# Side-chain chemistry at an antibody interface with a Paenibacillaceae esterase

A surface that mixes hydrophobic side chains with acids, amides and exposed backbone poses a double problem for a binder. The nonpolar parts must be covered closely, yet polar groups that lose contact with water need new hydrogen-bond partners. This problem was examined for an esterase from Paenibacillaceae, possibly a single domain of the protein, with an antibody Fv as the binder. Binding was never measured, and every structure and effect described here came from computational prediction.

Target sequence: MSNSFEELAEQAQATFWGYVGFELEQLSEASATISLQLQPHHLNLLGIVHGGVFMTMLDNAMGLVIMHDPTLRAVTATMNTYFLTNISKGTIYCKAELLHRTKRTITMTASIYDDSNERLAYASGSYRLLT

Starting design: VH: QVQLVQSGAEVKKPGSSVKVSCKASGGSLSGVIISWVRQAPGQGLEWMGGILSTFDVINYAQKFQGRVTITADESTSTAYMELSSLRSEDTAVYYCARQLFLFGAIIAMDIWGQGTMVTVSS VL: DIQMTQSPSTLSASVGDRVTITCRASQSIDDELAWYQQKPGKAPKLLIYKASKLASGVPSRFSGSGSGTEFTLTISSLQPDDFATYYCQQYKKTPYTFGGGTKVEIK

Predicted complex (target, then binder):
């Protein structure tokens, strides 16, 4: 019996991240990109992507930029989301970027794009550094 | 920026043990796998094992099972690799490397230590 | 264990050449493959992960492709800084095995 890295990775996929189906595409000090292959359970009754999926994707991408530095502790102060274009199928990509950092705050932006690089949603976020 | 800083070179006798340290400077061991990779002179890279200390998970390559012990101390952000029953064939540079573990995704080794030369000779 | 077979073992090239290095896995590793660059006396440096994703700070002349069992690293126009040894590595299943390396030398 072993508790392997692969077994642990499978257990982590049973969390909300894995339940939605996000995948990490790129991560650096100042940016993160995640993706989602759209499935029927991501859609609302009108057959387009649920706004909550977009909001979760934007939030997780921005959170990854912060989590890349494990010495940072931060809480979300605000997040403003703009829903620009509907979509129902294909793969969507969210890129989060650090815009500005002060002693006490981190300001971030994130956008969601389709396969054709058309912008579907946008958010700005402000995070307060705790220590 | 995170850096991995390893302990200095060692000269050892056959049959002894060596313990190499790997300190994460400017970061922590939380949420990362620290892997150990060795390279004999003029040879390729060989994965020995790794530790994800956040979840107390340790994996060893079967070749080294029973001779290698990998540990970590999160309070000092330091991982250790101990290789026992040293032989001349264990002469190599030993690297530690970081792999991010995020939401069930294991990332390739994005940050490497500078390496620690271990020489085993009579 | 998953065997990684890398070819060629040595490659002679000139600045400006297009260089292609291949890596074959003994079983499917999906896209969980990395490419590393190593210069003498230095630690390896990550170039490509997830078969095709460029690591932070890596020049765009480097690219990766493939999935399953066959993978390729391409340098579109070789630069003086690119003379080094290149390794592929699978990270789908422990032990995380490396290819034997490809030394890219000046012609």
């Amino acid at each position: 019996m072993s508790n392997s890295f692969e077994e642990l990775a499978e257990q982590a996929q049973a969390t909300f991240w894995g339940y939605v189906g996000f995948e990490l595409e790129q991560l650096s000090e100042a940016s993160a990109t995640i993706s989602l292959q759209l499935q029927p359970h991501h859609l609302n009754l009108l057959g387009i992507v649920h706004g909550g999926v977009f909001m979760t994707m934007l939030d997780n991408a921005m959170g990854l930029v912060i989590m890349h530095d494990p010495t940072l502790r931060a809480v979300t102060a605000t997040m403003n989301t703009y829903f620009l274009t509907n979509i129902s199928k294909g793969t969507i990509y969210c890129k989060a970027e650090l815009l500005h950092r002060t002693k006490r705050t981190i300001t971030m932006t994130a956008s969601i794009y389709d396969d054709s690089n058309e912008r579907l949603a946008y958010a700005s976020g402000s995070y307060r550094l705790l220590t | 920026q995170v850096q991995l800083v390893q302990s200095g070179a060692e000269v050892k006798k056959p049959g002894s043990s060596v313990k190499v340290s790997c300190k994460a400077s400017g970061g922590s061991l939380s949420g990362v796998i620290i892997s150990w990779v060795r390279q004999a002179p003029g040879q390729g890279l060989e994965w020995m094992g790794g530790i994800l200390s956040t979840f107390d998970v340790i994996n060893y390559a079967q070749k080294f099972q029973g001779r290698v012990t990998i540990t970590a101390d999160e309070s000092t952000s330091t991982a250790y690799m101990e290789l026992s029953s040293l032989r001349s064939e264990d002469t190599a540079v030993y690297y530690c490397a970081r792999q991010l573990f995020l939401f069930g995704a294991i990332i390739a080794m994005d940050i490497w230590g500078q390496g620690t030369m271990v020489t085993v000779s009579s | 264990d998953i065997q990684m077979t890398q070819s060629p073992s040595t490659l002679s090239a000139s600045v400006g050449d297009r260089v292609t290095i291949t890596c074959r896995a003994s079983q499917s590793i999906d896209d969980e493959l990395a490419w590393y660059q190593q210069k003498p006396g230095k630690a390896p440096k990550l170039l490509i992960y997830k078969a095709s994703k460029l690591a932070s700070g890596v020049p765009s002349r480097f690219s990766g492709s493939g999935s399953g069992t066959e993978f390729t690293l391409t340098i579109s126009s070789l630069q003086p800084d690119d003379f080094a040894t290149y390794y592929c590595q699978q990270y789908k299943k422990t032990p995380y095995t490396f290819g034997g390396g490809t030394k890219v030398e000046i012609k």

Residues were numbered sequentially along each chain, without an antibody numbering scheme, and those of the binder are labelled heavy or light. Each variant was made from the working design, the best found up to that point, and compared with it. The starting design could not be placed on the target with confidence.

## The heavy-chain loops and their light-chain neighbours

The first variant combined heavy Gly50 to Trp in CDR-H2 with heavy Ile106 to Phe in CDR-H3, and predicted binding went down. Both replacements added aromatic bulk, but neither the parent nor the variant had a reliable placement, so contacts could not explain the decline. The starting design was kept.

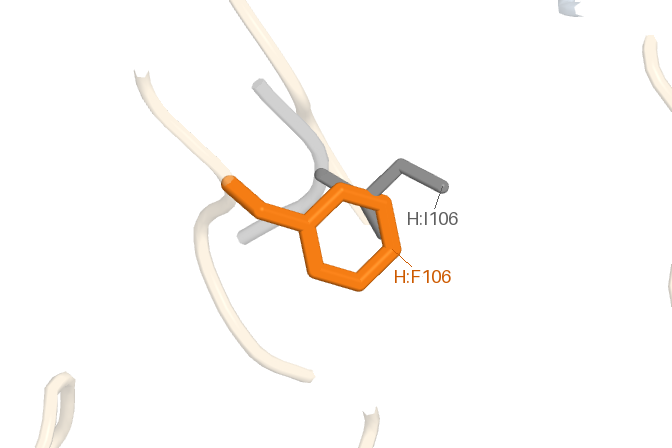
Heavy Ile106 to Phe, with the old binder laid onto the new pose and the old side chain in gray and the new in orange; target residues, blue in the close-ups, were too distant to draw here. Dashes in these pictures mark polar contacts in a single prediction; the text counts only contacts that most of the models share.

With heavy Phe103 to Tyr, in CDR-H3, the modelled interaction benefited. A defined complex emerged, in which the tyrosine lay against target Trp17, Asn60, Leu64 and Met67. It hydrogen-bonded to target Asn60 and, through its own backbone, to target Gln13. Tyrosine adds only a hydroxyl to the ring, which plausibly suited a hydrophobic patch bordered by an amide. This variant became the working design.

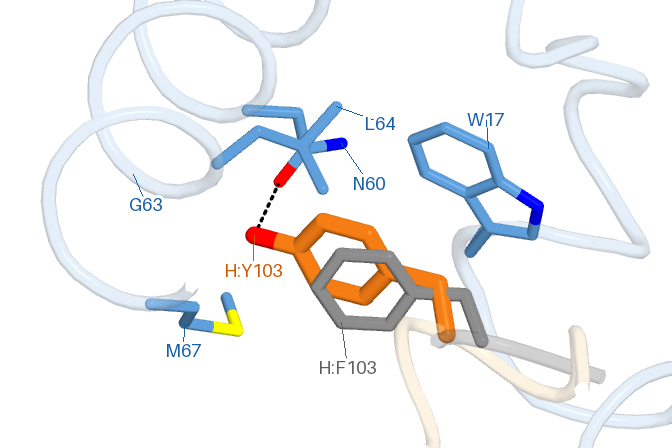
Heavy Phe103 to Tyr, with target Trp17, Asn60, Gly63, Leu64 and Met67.

Pairing heavy Asn59 to Ser in CDR-H2 with light Thr94 to Lys in CDR-L3 was predicted to be unfavorable. The asparagine had rested on target Ser4 and Phe5 and bonded to the Phe5 backbone, while the threonine's backbone had bonded to target Glu6. The variant could no longer be positioned reliably and was dropped. Serine may have been too short, or lysine too large despite the nearby acid.

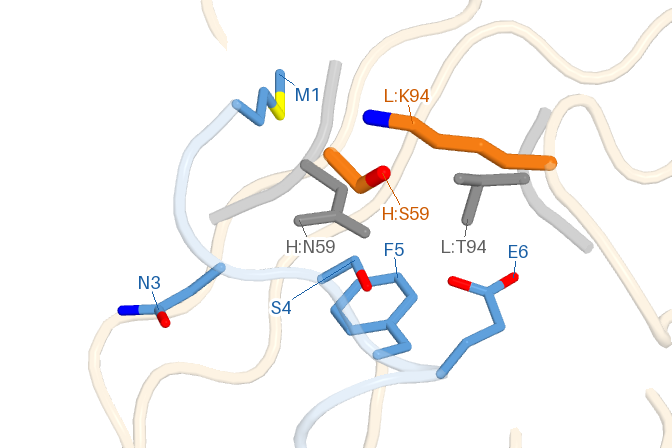
Heavy Asn59 to Ser and light Thr94 to Lys, with target Met1, Asn3, Ser4, Phe5 and Glu6.

Introducing heavy Gly27 to Val in CDR-H1 and heavy Gly104 to Met in CDR-H3 lowered the predicted affinity. The first glycine had grazed target Pro70, and the second target Ala9, Ala12 and Gln13. With side chains added, the binding mode became uncertain, and both glycines were retained. Either site might have lacked room or needed glycine's backbone freedom.

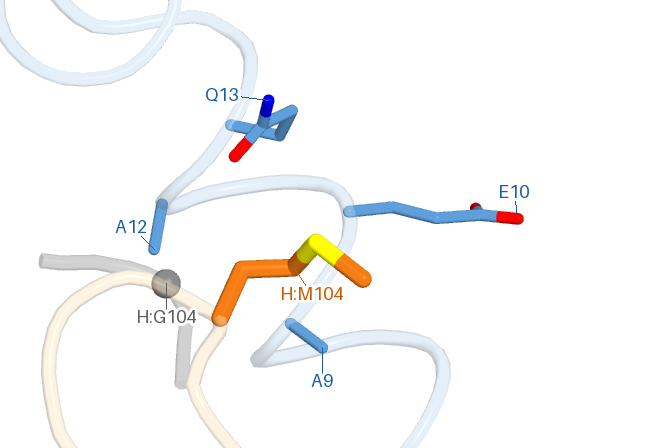
Heavy Gly104 to Met, with target Ala9, Glu10, Ala12 and Gln13.

Under light Lys50 to Gln, in CDR-L2, computed binding was impaired. The lysine had only brushed target Glu23 and Leu24, yet without it no dependable complex was obtained. Its positive charge may have complemented this acidic stretch of the target even without a salt bridge. The lysine stayed.

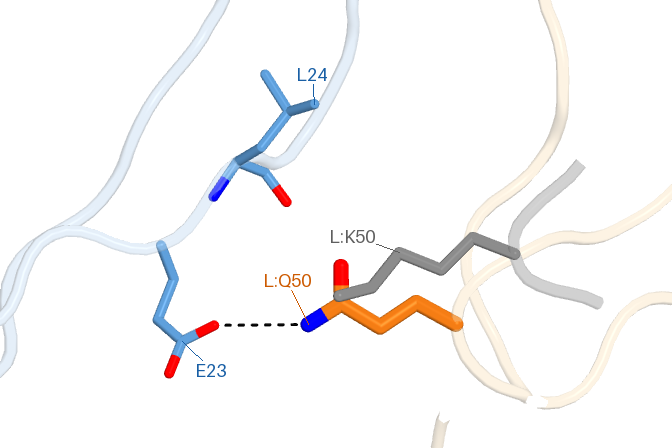
Light Lys50 to Gln, with target Glu23 and Leu24.

## CDR-H1 and the edges of the site

When heavy Ser30 to Arg and heavy Ile33 to Leu were made together in CDR-H1, predicted binding stayed about the same. The serine had made marginal contact with target Arg73, and arginine placed a like charge beside it. Leucine packed on target Phe5 as isoleucine had, and light Thr94 also gained contact with that ring. A small repulsion may have offset a small packing gain, or neither may have mattered. The pair was not adopted.

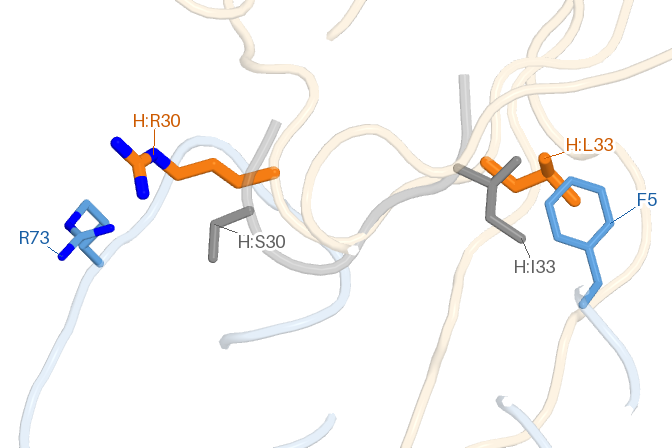
Heavy Ser30 to Arg and heavy Ile33 to Leu, with target Phe5 and Arg73.

The predicted interaction benefited from light Ser56 to Asp, in CDR-L2. Aspartate kept the serine's contact with target Ser28 and added a hydrogen bond to the backbone of target Glu29. A carboxylate is a good acceptor for a backbone NH, and this apparently outweighed both the nearby negative charge of Glu29 and the loss of packing between heavy Phe101 and target Ala12. The replacement entered the working design.

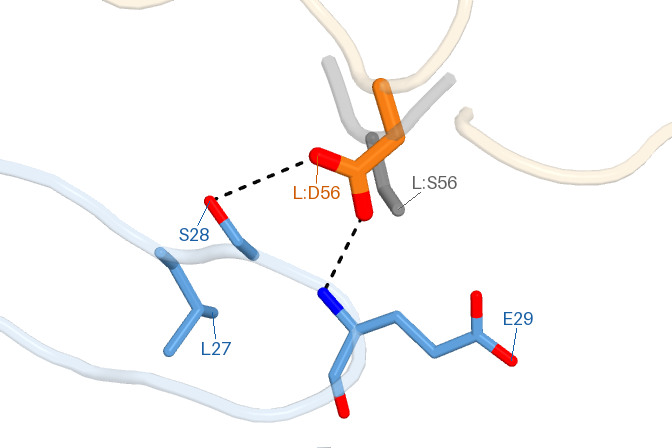
Light Ser56 to Asp, with target Leu27, Ser28 and Glu29.

Heavy Ile33 to Pro was strongly unfavorable in the prediction. Isoleucine had packed against target Phe5, whereas the proline variant had no well-defined placement and was discarded. Since leucine had preserved this contact, the likely difficulty was proline itself, which restricts the backbone, lacks an amide hydrogen and reaches less far.

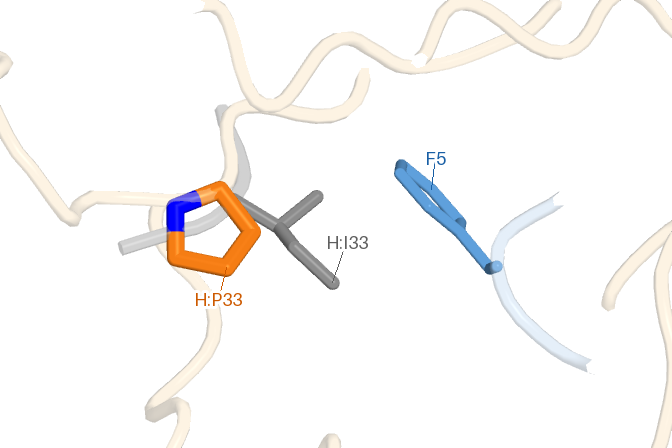
Heavy Ile33 to Pro, with target Phe5.

Introducing heavy Asp56 to Glu in CDR-H2 with heavy Leu100 to Thr in CDR-H3 reduced the expected affinity. The aspartate's faint contact with target Met1 gave way to no consistent contact at all. Leucine had packed on target His68, which the shorter threonine scarcely reached. Lost reach was a plausible cause, although the replacements were not separated, and neither was kept.

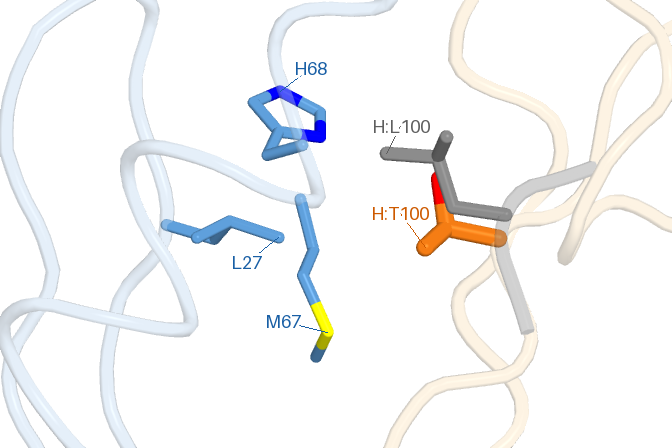
Heavy Leu100 to Thr, with target Leu27, Met67 and His68.

## CDR-H3 and the loops around the target helices

Modelled binding was impaired under heavy Tyr103 to Leu combined with light Asp56 to Glu. The tyrosine had covered target Trp17, Asn60, Leu64 and Met67, and the aspartate had bonded to the backbone of target Glu29. No trustworthy complex remained once the ring was removed and the acid lengthened. Either change could have been responsible, and the working design stood.

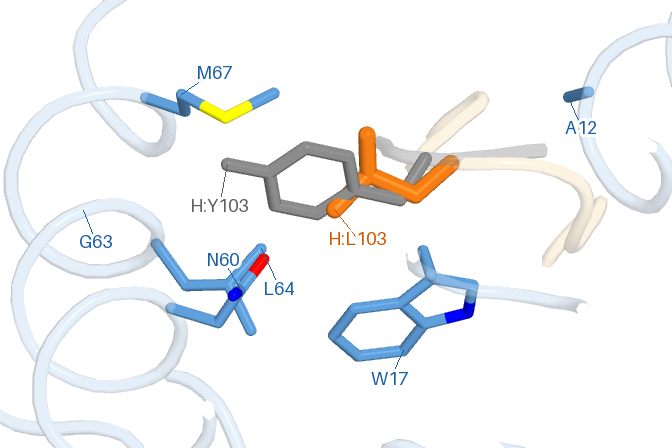
Heavy Tyr103 to Leu, with target Ala12, Trp17, Asn60, Gly63, Leu64 and Met67.

With light Lys93 to Asn, in CDR-L3, predicted binding stayed roughly where it was. Lysine had packed against target Glu6, which asparagine only skimmed, while heavy Tyr103 gained a hydrogen bond to the backbone of target Asn60. The lysine's charge therefore seemed dispensable, but the replacement offered no clear advantage and was not carried forward.

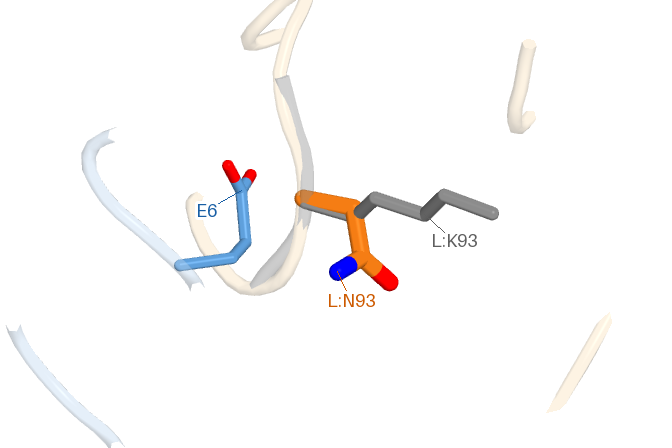
Light Lys93 to Asn, with target Glu6.

The computed interaction benefited when heavy Leu52 to Ile in CDR-H2 was combined with heavy Leu100 to Gln in CDR-H3. Isoleucine kept the leucine's contact with target Phe5 and extended it to target Leu8. Glutamine still packed on target His68, but also hydrogen-bonded to it and to the backbones of target Met67 and His68. Longer than the threonine tried earlier and more polar than leucine, it appeared well matched to this helix end. Both replacements joined the working design, and their separate contributions remained unknown.

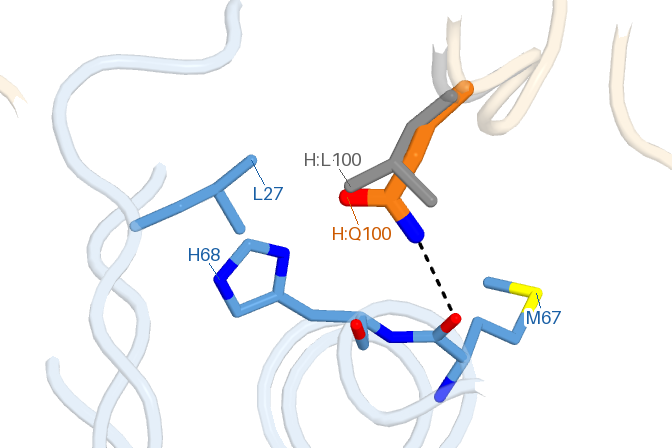
Heavy Leu100 to Gln, with target Leu27, Met67 and His68.

Heavy Phe101 to Tyr, in CDR-H3, was computed to be unfavorable. Phenylalanine had lain across target Leu8, Ala9 and Ala12. Tyrosine bonded to the backbone of Leu8 and still packed on that residue, but lost the alanines. Accommodating the hydroxyl probably drew the ring off this nonpolar helix face, at a cost the new bond did not repay. Phenylalanine was retained.

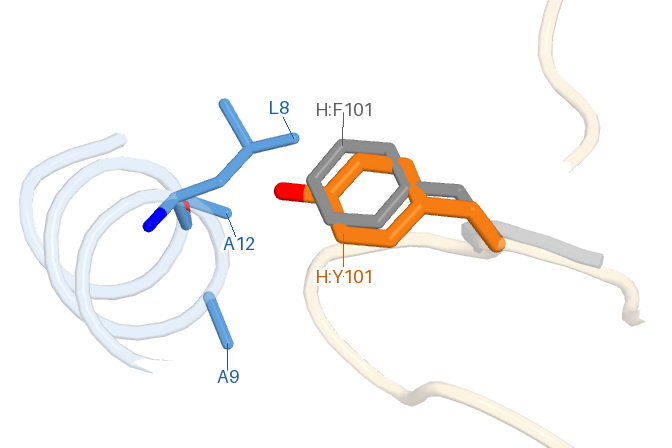
Heavy Phe101 to Tyr, with target Leu8, Ala9 and Ala12.

Introducing heavy Tyr103 to Leu on its own lowered the predicted affinity. Leucine still packed on target Trp17, Leu64 and Met67, but lost target Asn60, and its backbone bonded to target Trp17 instead of Gln13. Given the earlier result with phenylalanine, neither hydrophobicity nor a ring alone seemed to match what tyrosine supplied, and tyrosine stayed.

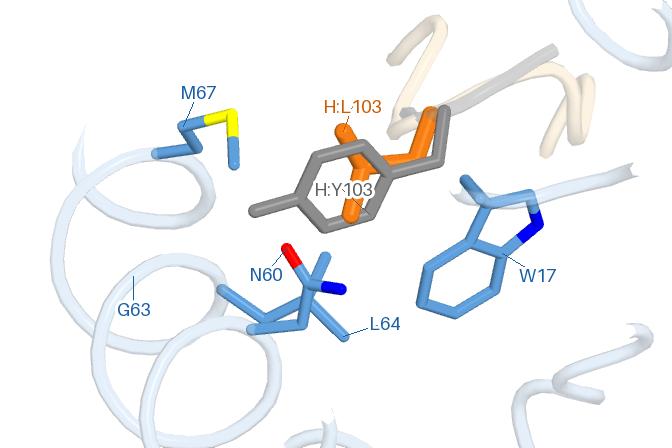
Heavy Tyr103 to Leu, with target Trp17, Asn60, Gly63, Leu64 and Met67.

Under heavy Ala105 to Thr and heavy Ile107 to Thr, both in CDR-H3, predicted binding was improved. Alanine had made no lasting contact, whereas Thr105 packed on target Leu24. Position 107 exchanged a light touch on Leu24 for one on target Leu27. Elsewhere, light Lys50 came to pack on target Glu25, while light Lys53 lost its bond to that residue's backbone. The loop may have sat better against the target strand, though neither threonine could be credited alone. Both were carried forward.

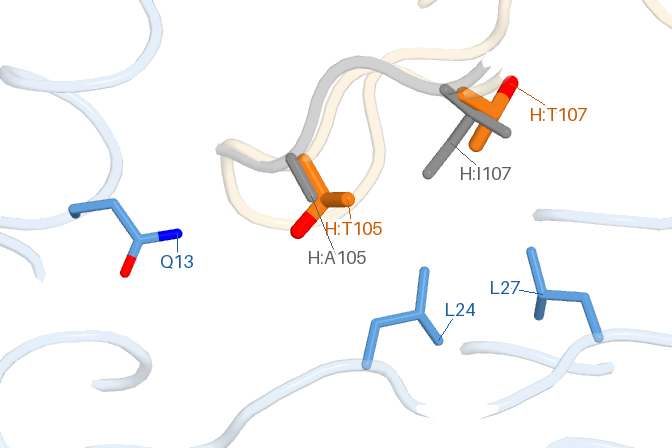
Heavy Ala105 to Thr and heavy Ile107 to Thr, with target Gln13, Leu24 and Leu27.

## The assembled interface

The best design overall carried heavy Ile52, Gln100, Tyr103, Thr105 and Thr107, together with light Asp56. It was predicted to bind far better than the starting design, although confidence in its interface was only moderate.

Final design: VH: QVQLVQSGAEVKKPGSSVKVSCKASGGSLSGVIISWVRQAPGQGLEWMGGIISTFDVINYAQKFQGRVTITADESTSTAYMELSSLRSEDTAVYYCARQQFLYGTITAMDIWGQGTMVTVSS VL: DIQMTQSPSTLSASVGDRVTITCRASQSIDDELAWYQQKPGKAPKLLIYKASKLADGVPSRFSGSGSGTEFTLTISSLQPDDFATYYCQQYKKTPYTFGGGTKVEIK

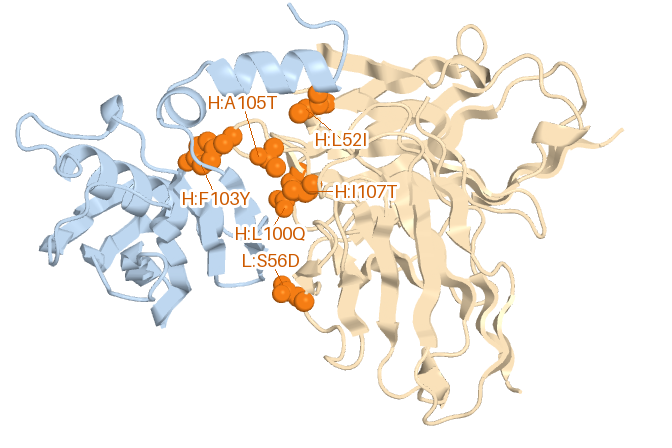
The whole final complex, with the target in pale blue, the binder in pale orange and side chains that differ from the start as orange spheres.

## What the target wants from a binder

The predictions favored hydrophobic cover for the target's N-terminal helix. Heavy Ile33, Ile52, Val57 and Ile106 and light Tyr96 surrounded target Phe5, while heavy Phe55 and Phe101 lay on target Leu8. Tyrosine was preferred at heavy 103, where target Asn60 bordered the patch formed by Trp17, Leu64 and Met67, with heavy Leu102 packing alongside.

At the margins, the favored designs offered polar groups that could reach the target backbone: heavy Asn59 at target Asn3 and Phe5, heavy Gln100 at target Met67 and His68, and light Asp56 at target Glu29. They also had light Lys50 beside target Glu25, light Thr94 at target Glu6, and threonines at heavy 105 and 107 facing the strand.

The predictions argued against proline at heavy 33, a hydroxyl on the ring at heavy 101, leucine at heavy 103 and glutamine at light 50. More tentatively, because these were tested only in pairs, they discouraged enlarging the heavy-chain glycines at 27, 50 and 104 or shortening the side chains at heavy 59 and 100.